# A minibinder for an alphaproteobacterial methyltransferase

The target is an S-adenosyl-L-methionine methyltransferase from Alphaproteobacteria, possibly one domain of it: MSRLDSFINRMVAQRACLNFIAAQVHGPTLTEPVLELGLGNGRTYDHLRELFPNAPIFVFDRAMRANPKSAPPEDMMILGDVRDTLPAIRPRLGAGARLVHSDIGDGSRDTTEPLIRALEQALPPLLADGAYIVADQKMSVPNWHALPLPEGIAEGRYYIWQYRA

We start from this 81-residue minibinder: SAVFLSRPLLAEVMVELADERRRHGLSDEEVREMFDELIARVRRQGGSDAELDAIRRFADAVLAGDPDAEERALDEYEALS

Folding the sequences together gives this model.
Amino acid sequence: MSRLDSFINRMVAQRACLNFIAAQVHGPTLTEPVLELGLGNGRTYDHLRELFPNAPIFVFDRAMRANPKSAPPEDMMILGDVRDTLPAIRPRLGAGARLVHSDIGDGSRDTTEPLIRALEQALPPLLADGAYIVADQKMSVPNWHALPLPEGIAEGRYYIWQYRA
Amino acid sequence: SAVFLSRPLLAEVMVELADERRRHGLSDEEVREMFDELIARVRRQGGSDAELDAIRRFADAVLAGDPDAEERALDEYEALS
């Protein structure tokens, strides 16, 4: 598998999983909060806006590096370490998130592993009953029930859970 | 293994390659090789000469390290009918 194939396969998996969940929650009419953990270049945020045109999308990243056209509104761009910003968003969000997309892998196990552990603690209080979690990293949280990936997506590339209280 | 590469997916791949080069995860040689491979794949799936030329212009902008040229080339690519 070429390096280009690896890049393509990552993007295919992400889009397939997000499209699948958008269908499950009737994305065009969803008005409940969506959380995007990781802004990067903003292309995933653009896709989320297309899938969820009526939902508030809270975006979390340490830095705003996206193209200006792909930048979230200032009040929806939550800058800082998610270890701090996820607990701090609780007054605005409550346990209201219907979907979380986490794209936090940075290629370094030393930084990624502690972040996974922190997300396992910080995310559950923000979730509505029946919320979906779509992630690039495997997480182990009580009451998160693994869902099958869309057809054609290899196991271990992406993960989907539904939270049931 | 031959996934059809839609315009939005191709745009994401192109931007991801540019980001990786900016982070120094790819050398200029690797960037050239990966864009050449991408162009070949798009041609095999029936991409037009205009589409291929737009991808080449984006690749050239990435290698030049010119963010304004990258943005213009991406906009041109996405505007193709």
């Amino acid at each position: 598998m070429s390096r280009l194939d690896s890049f393509i396969n990552r993007m295919v998996a992400q889009r397939a999983c997000l499209n699948f969940i958008a269908a499950q929650v009737h994305g065009p009419t969803l008005t409940e909060p969506v959380l995007e953990l990781g802004l990067g270049n903003g292309r995933t945020y653009d896709h989320l806006r297309e899938l969820f045109p009526n939902a508030p999308i809270f975006v979390f990243d340490r830095a705003m590096r996206a193209n200006p056209k792909s930048a979230p509104p200032e009040d929806m761009m939550i800058l800082g370490d998610v270890r701090d910003t996820l607990p701090a968003i609780r007054p605005r969000l409550g346990a209201g998130a219907r979907l979380v997309h986490s794209d936090i892998g940075d290629g370094s196990r030393d930084t990624t592993e502690p972040l996974i552990r922190a997300l396992e603690q910080a995310l559950p209080p923000l979730l509505a009953d029946g919320a979906y979690i779509v992630a690039d990293q495997k997480m182990s949280v009580p009451n998160w029930h693994a869902l099958p990936l869309p057809e054609g997506i290899a196991e271990g590339r992406y993960y989907i859970w539904q939270y049931r209280a | 293994s031959a996934v059809f590469l839609s315009r939005p997916l191709l745009a994401e791949v192109m931007v991801e390659l540019a980001d990786e080069r900016r982070r120094h995860g790819l050398s200029d040689e690797e960037v050239r090789e990966m864009f050449d491979e991408l162009i070949a794949r798009v041609r095999r799936q029936g991409g037009s000469d205009a589409e291929l030329d737009a991808i080449r212009r984006f690749a050239d902008a990435v290698l030049a390290g010119d963010p304004d040229a990258e943005e213009r080339a991406l906009d041109e690519y996405e505007a193709l009918s």

The site centers on a helix near the target's N-terminus, where L4, F7, I8, M11 and V12 form a hydrophobic strip bordered by R3, D5 and R15. Nearby lie the target's N41, R43 and a loop running through R65 to K69. Binder helices 1 and 2 cover the strip, and helix 4 reaches the edge of the site.

Every structure and binding effect here is computed, and nothing has been measured. We compare each design with the baseline, the best one so far. Substitutions always refer to the binder.

## Along helix 1

E16L+E71A+L74M ranks far worse than the starting design. Binder E16 lies against target F7 and forms a salt bridge with target R10; leucine gives up both and rests on target M11. Position 71 loses a marginal contact, and 74 stays marginal. The missing charge pair is a plausible cause, though the substitutions are not tested separately.

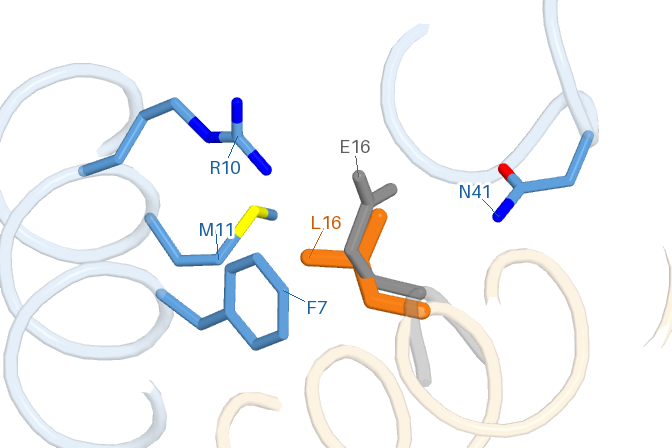
E16L beside target F7, R10, M11 and N41, with the old side chain gray, the new one orange and target residues blue. The close-ups each come from a single predicted structure, whose polar contacts are dashed; the text follows the consensus of the predictions, so the two can differ.

R23Y is predicted to be beneficial and becomes the baseline. The arginine, late in helix 1, has no steady partner, whereas tyrosine lies against target R65, A66, N67 and P68. A flat ring probably suits this loop better than a flexible positive side chain near target R65. The pose also shifts, with binder E12 and E16 gaining salt bridges to target R43.

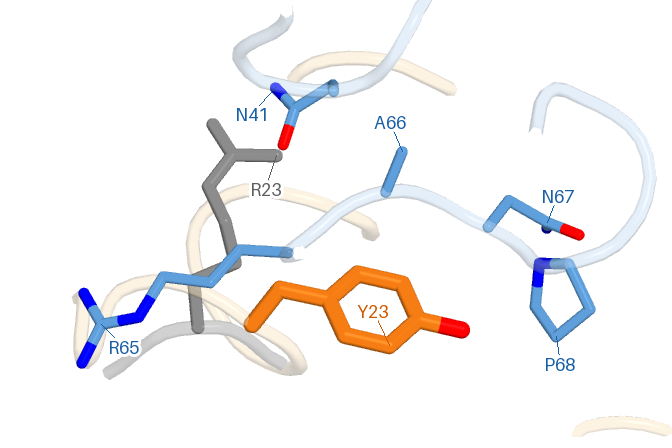
R23Y with target R65, A66, N67 and P68, the old binder overlaid on the new pose.

L5D+E12Y+L26E underperforms badly in silico. Aspartate loses the contact that binder L5 makes with target I8. Tyrosine at 12 exchanges salt bridges to target R15 and R43 for hydrogen bonds to target Q14 and T44, while E26 pairs with target R3. The new polar contacts apparently cannot offset the losses, which include hydrophobic cover for the strip.

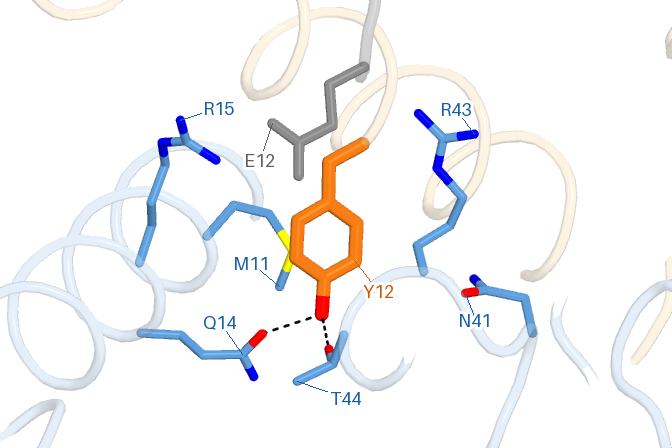
E12Y among target M11, Q14, R15, R43 and T44.

## Helix 2 and the start of the target helix

M34W+R41H ranks worse. Tryptophan touches the same target residues as methionine, R3, L4 and F7, so its bulk finds no new partner. Histidine, shorter than arginine and mostly uncharged, only grazes target D5 where binder R41 forms a salt bridge. That loss may contribute.

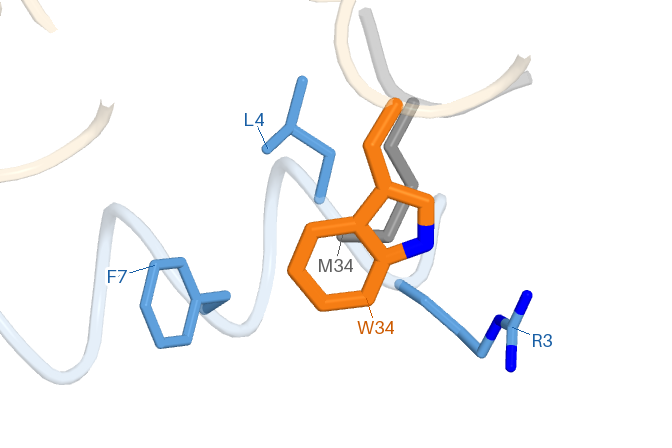
M34W against target R3, L4 and F7.

L9D+E37R+R41Q is far inferior by the score, and has no reliable pose from which to read new contacts. In the baseline, binder L9 touches target V12, binder E37 hydrogen-bonds to target S2, and binder R41 pairs with target D5. E37R might be expected to relieve repulsion from that same aspartate, but any benefit is hidden in a design that also removes a salt bridge and puts charge on the strip.

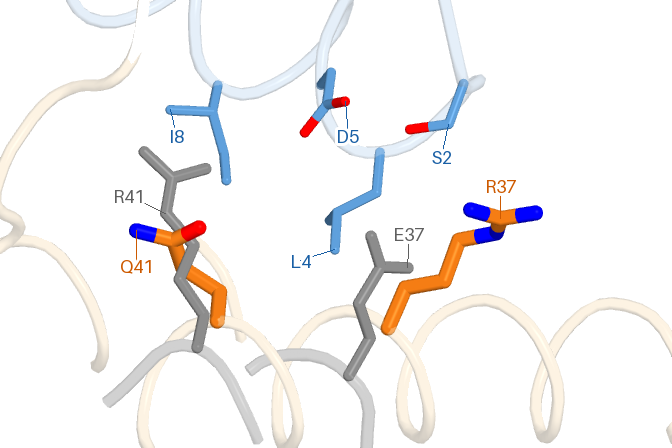
E37R+R41Q with target S2, L4, D5 and I8.

## Helix 1 over the hydrophobic strip

E12F+L17V+H24Y is predicted to destabilize the complex. Phenylalanine lies against target M11, Q14 and R43 but cannot form the glutamate's salt bridges. The smaller valine still reaches target F7. In the loop after helix 1, binder H24 hydrogen-bonds to target N41 and the backbone of target R65, and tyrosine keeps neither bond. Any of the three could be responsible.

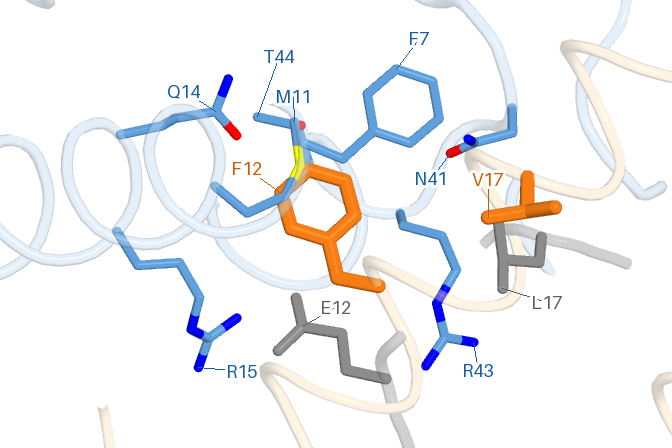
E12F+L17V with target F7, M11, Q14, R15 and R43.

E12W+Y23I ranks far below the baseline. Tryptophan spreads across target Q14, R15, R43, T44 and H47, again without salt bridges. Isoleucine just brushes target R65, giving up the tyrosine's broad hold on that loop. Since R23Y helps on its own, losing this ring is a likely part of the cost.

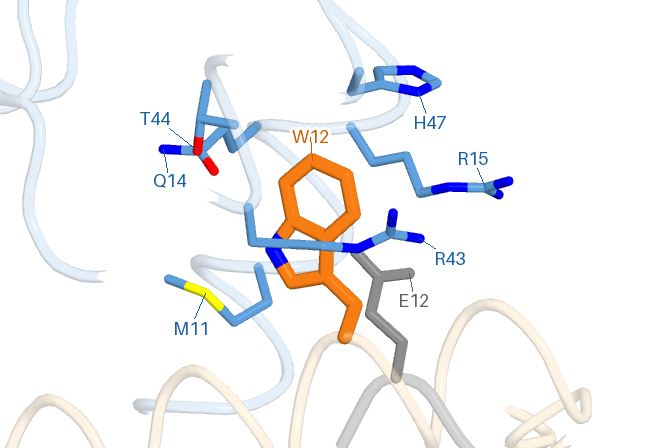
E12W among target Q14, R15, R43, T44 and H47.

E12D+V13L+E30D is predicted to be neutral, so the baseline stays. Aspartate at 12 keeps the salt bridges to target R15 and R43. Leucine at 13 adds target L4 and F7 to the valine's contacts with target I8 and M11, while the shorter D30 loses its pairing with target R3. These effects may cancel, or each may be small.

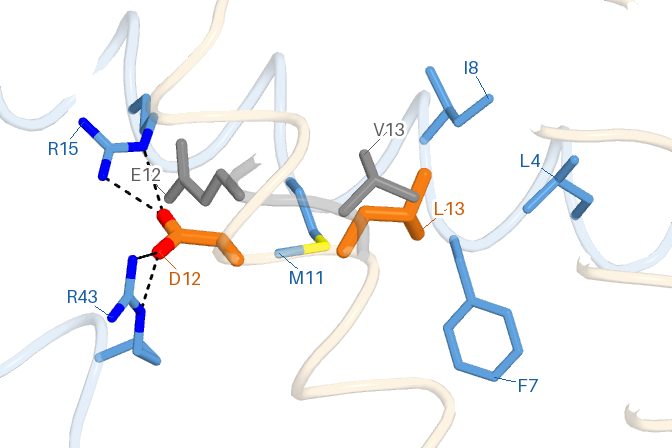
E12D+V13L with target L4, F7, I8, M11, R15 and R43.

With V13F+E20K, the predicted effect is strongly deleterious. Phenylalanine reaches target L4 and F7 and keeps target M11, but leaves target I8. Lysine still touches target F7, yet loses the glutamate's hydrogen bond to target N41. The ring may be too bulky here, or the positive charge may be unwelcome on an arginine-rich surface.

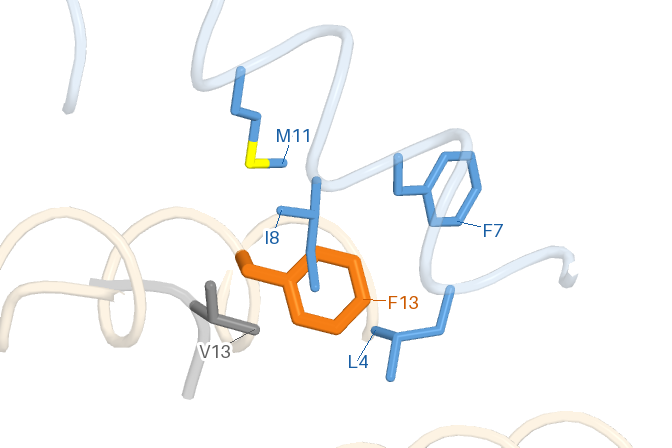
V13F against target L4, F7, I8 and M11.

## The target loops and their surroundings

Y23F+E30N+L38E ranks far worse and yields no trustworthy pose. Y23F removes only a hydroxyl, and E30N removes the charge facing target R3. L38E puts a carboxylate where leucine rests on target L4. That looks the harshest change chemically, so we cannot conclude that position 23 needs its hydroxyl.

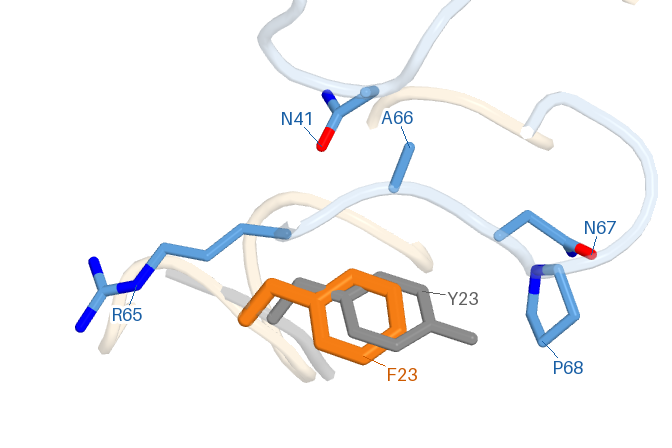
Y23F with target R65, A66, N67 and P68, the variant overlaid on the earlier design's pose.

D19F+E71D outperforms the baseline in silico, and both substitutions carry forward. Binder D19 touches target N41, while phenylalanine extends to target G40 and R65 as well. One helical turn from binder Y23, it supplies another flat surface for the loops. Position 71 has no steady contact before or after, so F19 is the likelier contributor, although it is not isolated.

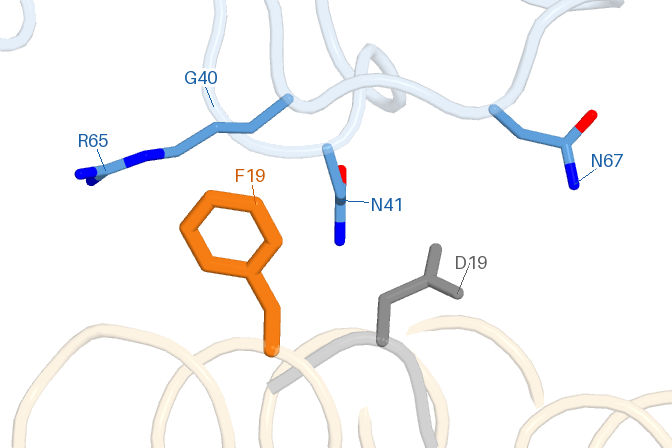
D19F beside target G40, N41, R65 and N67.

L9P+E12P+F19V is predicted to destabilize the complex severely, and its pose is too uncertain to interpret. Proline lacks the backbone hydrogen a helix uses, so placing it at 9 and 12 probably distorts helix 1 where it meets target V12, R15 and R43. Valine also removes the ring that covers target G40, N41 and R65.

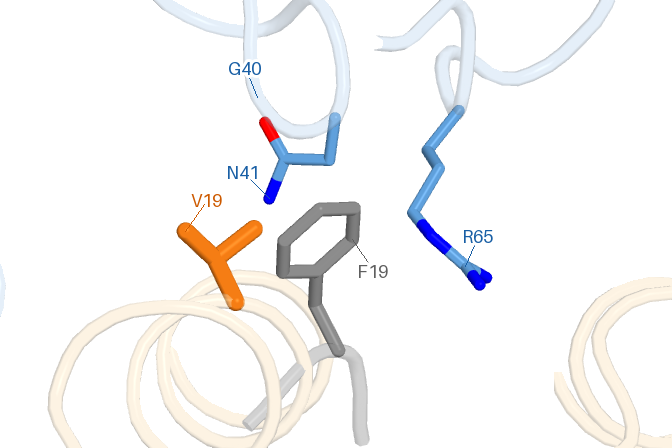
F19V with target G40, N41 and R65.

## Around target M11, R15 and R43

E12R+E20A+E30D ranks about level with the baseline and is not kept. Arginine loses the salt bridge to target R15 but lies along target M11 and R43 and hydrogen-bonds to target Q14 and T44. A20 still touches target F7, and D30 here keeps the pairing with target R3. Tolerance of this charge reversal suggests that position 12 need not be acidic.

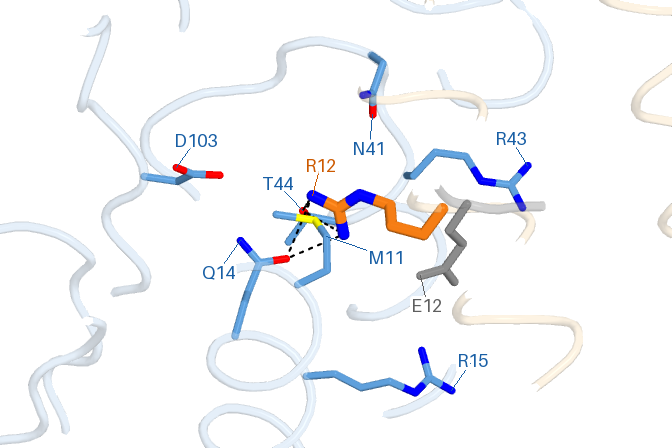
E12R among target M11, Q14, R15, R43 and T44.

L9F+E12F+V15A is superior by the score and becomes the baseline. F9 extends the leucine's contact with target V12 to target M11 and R15. F12 trades a salt bridge for packing across target M11, R15 and R43, where methionine and the arginine stems offer surfaces suited to rings. Binder V15 only skims target N41, whereas A15 hydrogen-bonds to it through the backbone and touches target R43, perhaps because a smaller residue lets the helix approach. Binder D75 and E78 also pair with target K69 and R43. E12F appears earlier in a design that ranks worse, so its companions seem to matter.

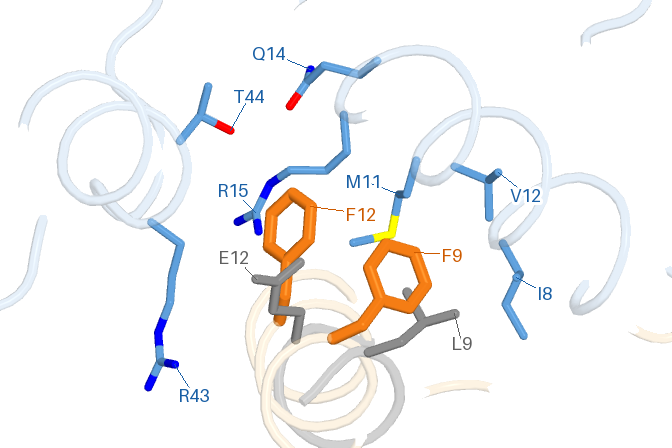
L9F+E12F with target M11, V12, R15 and R43.

F12E+H24K leaves the ranking essentially unchanged, and the baseline stands. Glutamate restores the salt bridge to target R15 but leaves target M11. Binder H24 has no steady contact by now, and lysine merely grazes target G105. Although binder A15 loses its contacts and F9 slips off target R15, binder E16 regains a salt bridge to target R43. Charge pairing and ring packing appear to be comparable options at 12.

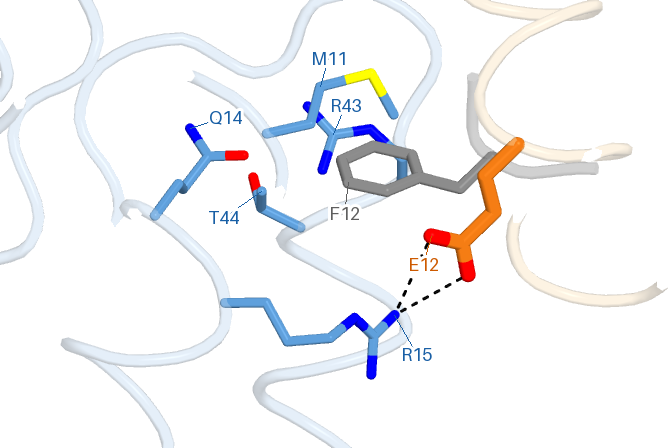
F12E among target M11, Q14, R15, R43 and T44.

## The whole interface

The best design carries L9F+E12F+V15A+D19F+R23Y+E71D. It ranks far better than the start, and its interface is predicted with confidence: SAVFLSRPFLAFVMAELAFERRYHGLSDEEVREMFDELIARVRRQGGSDAELDAIRRFADAVLAGDPDAEDRALDEYEALS

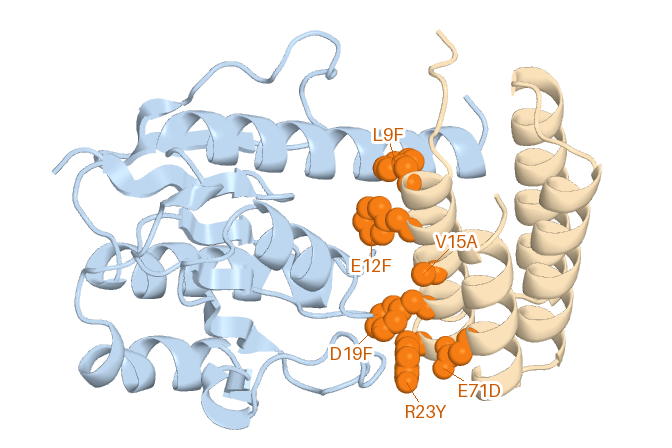
The final complex, with the target pale blue, the binder pale orange and side chains that differ from the start as orange spheres.

The predictions favor aromatic rings along binder helix 1. Tyrosine at 23, against the target's R65 loop, has the clearest support because it is tested alone. Phenylalanine at 19, over target G40, N41 and R65, and at 9, over target M11, V12 and R15, are favored within combinations, as is a small alanine at 15. Position 12 accepts phenylalanine, an acid or arginine, depending on context.

The target's hydrophobic strip appears to want nonpolar cover from binder L5, V13, L17, M34 and L38, with leucine also tolerated at 13. Around it, the favored designs keep binder R41 opposite target D5, E37 beside target S2, and E16 near target F7 and N41. Acids at binder 30, 75 and 78 complement target R3, K69 and R43.

The predictions disfavor combinations that put acids at binder 5, 9 or 38, prolines in helix 1, or a non-aromatic residue at 23. Extra bulk also calls for caution: designs with phenylalanine at 13 or tryptophan at 12 or 34 rank worse, although each includes another substitution that may share the cost.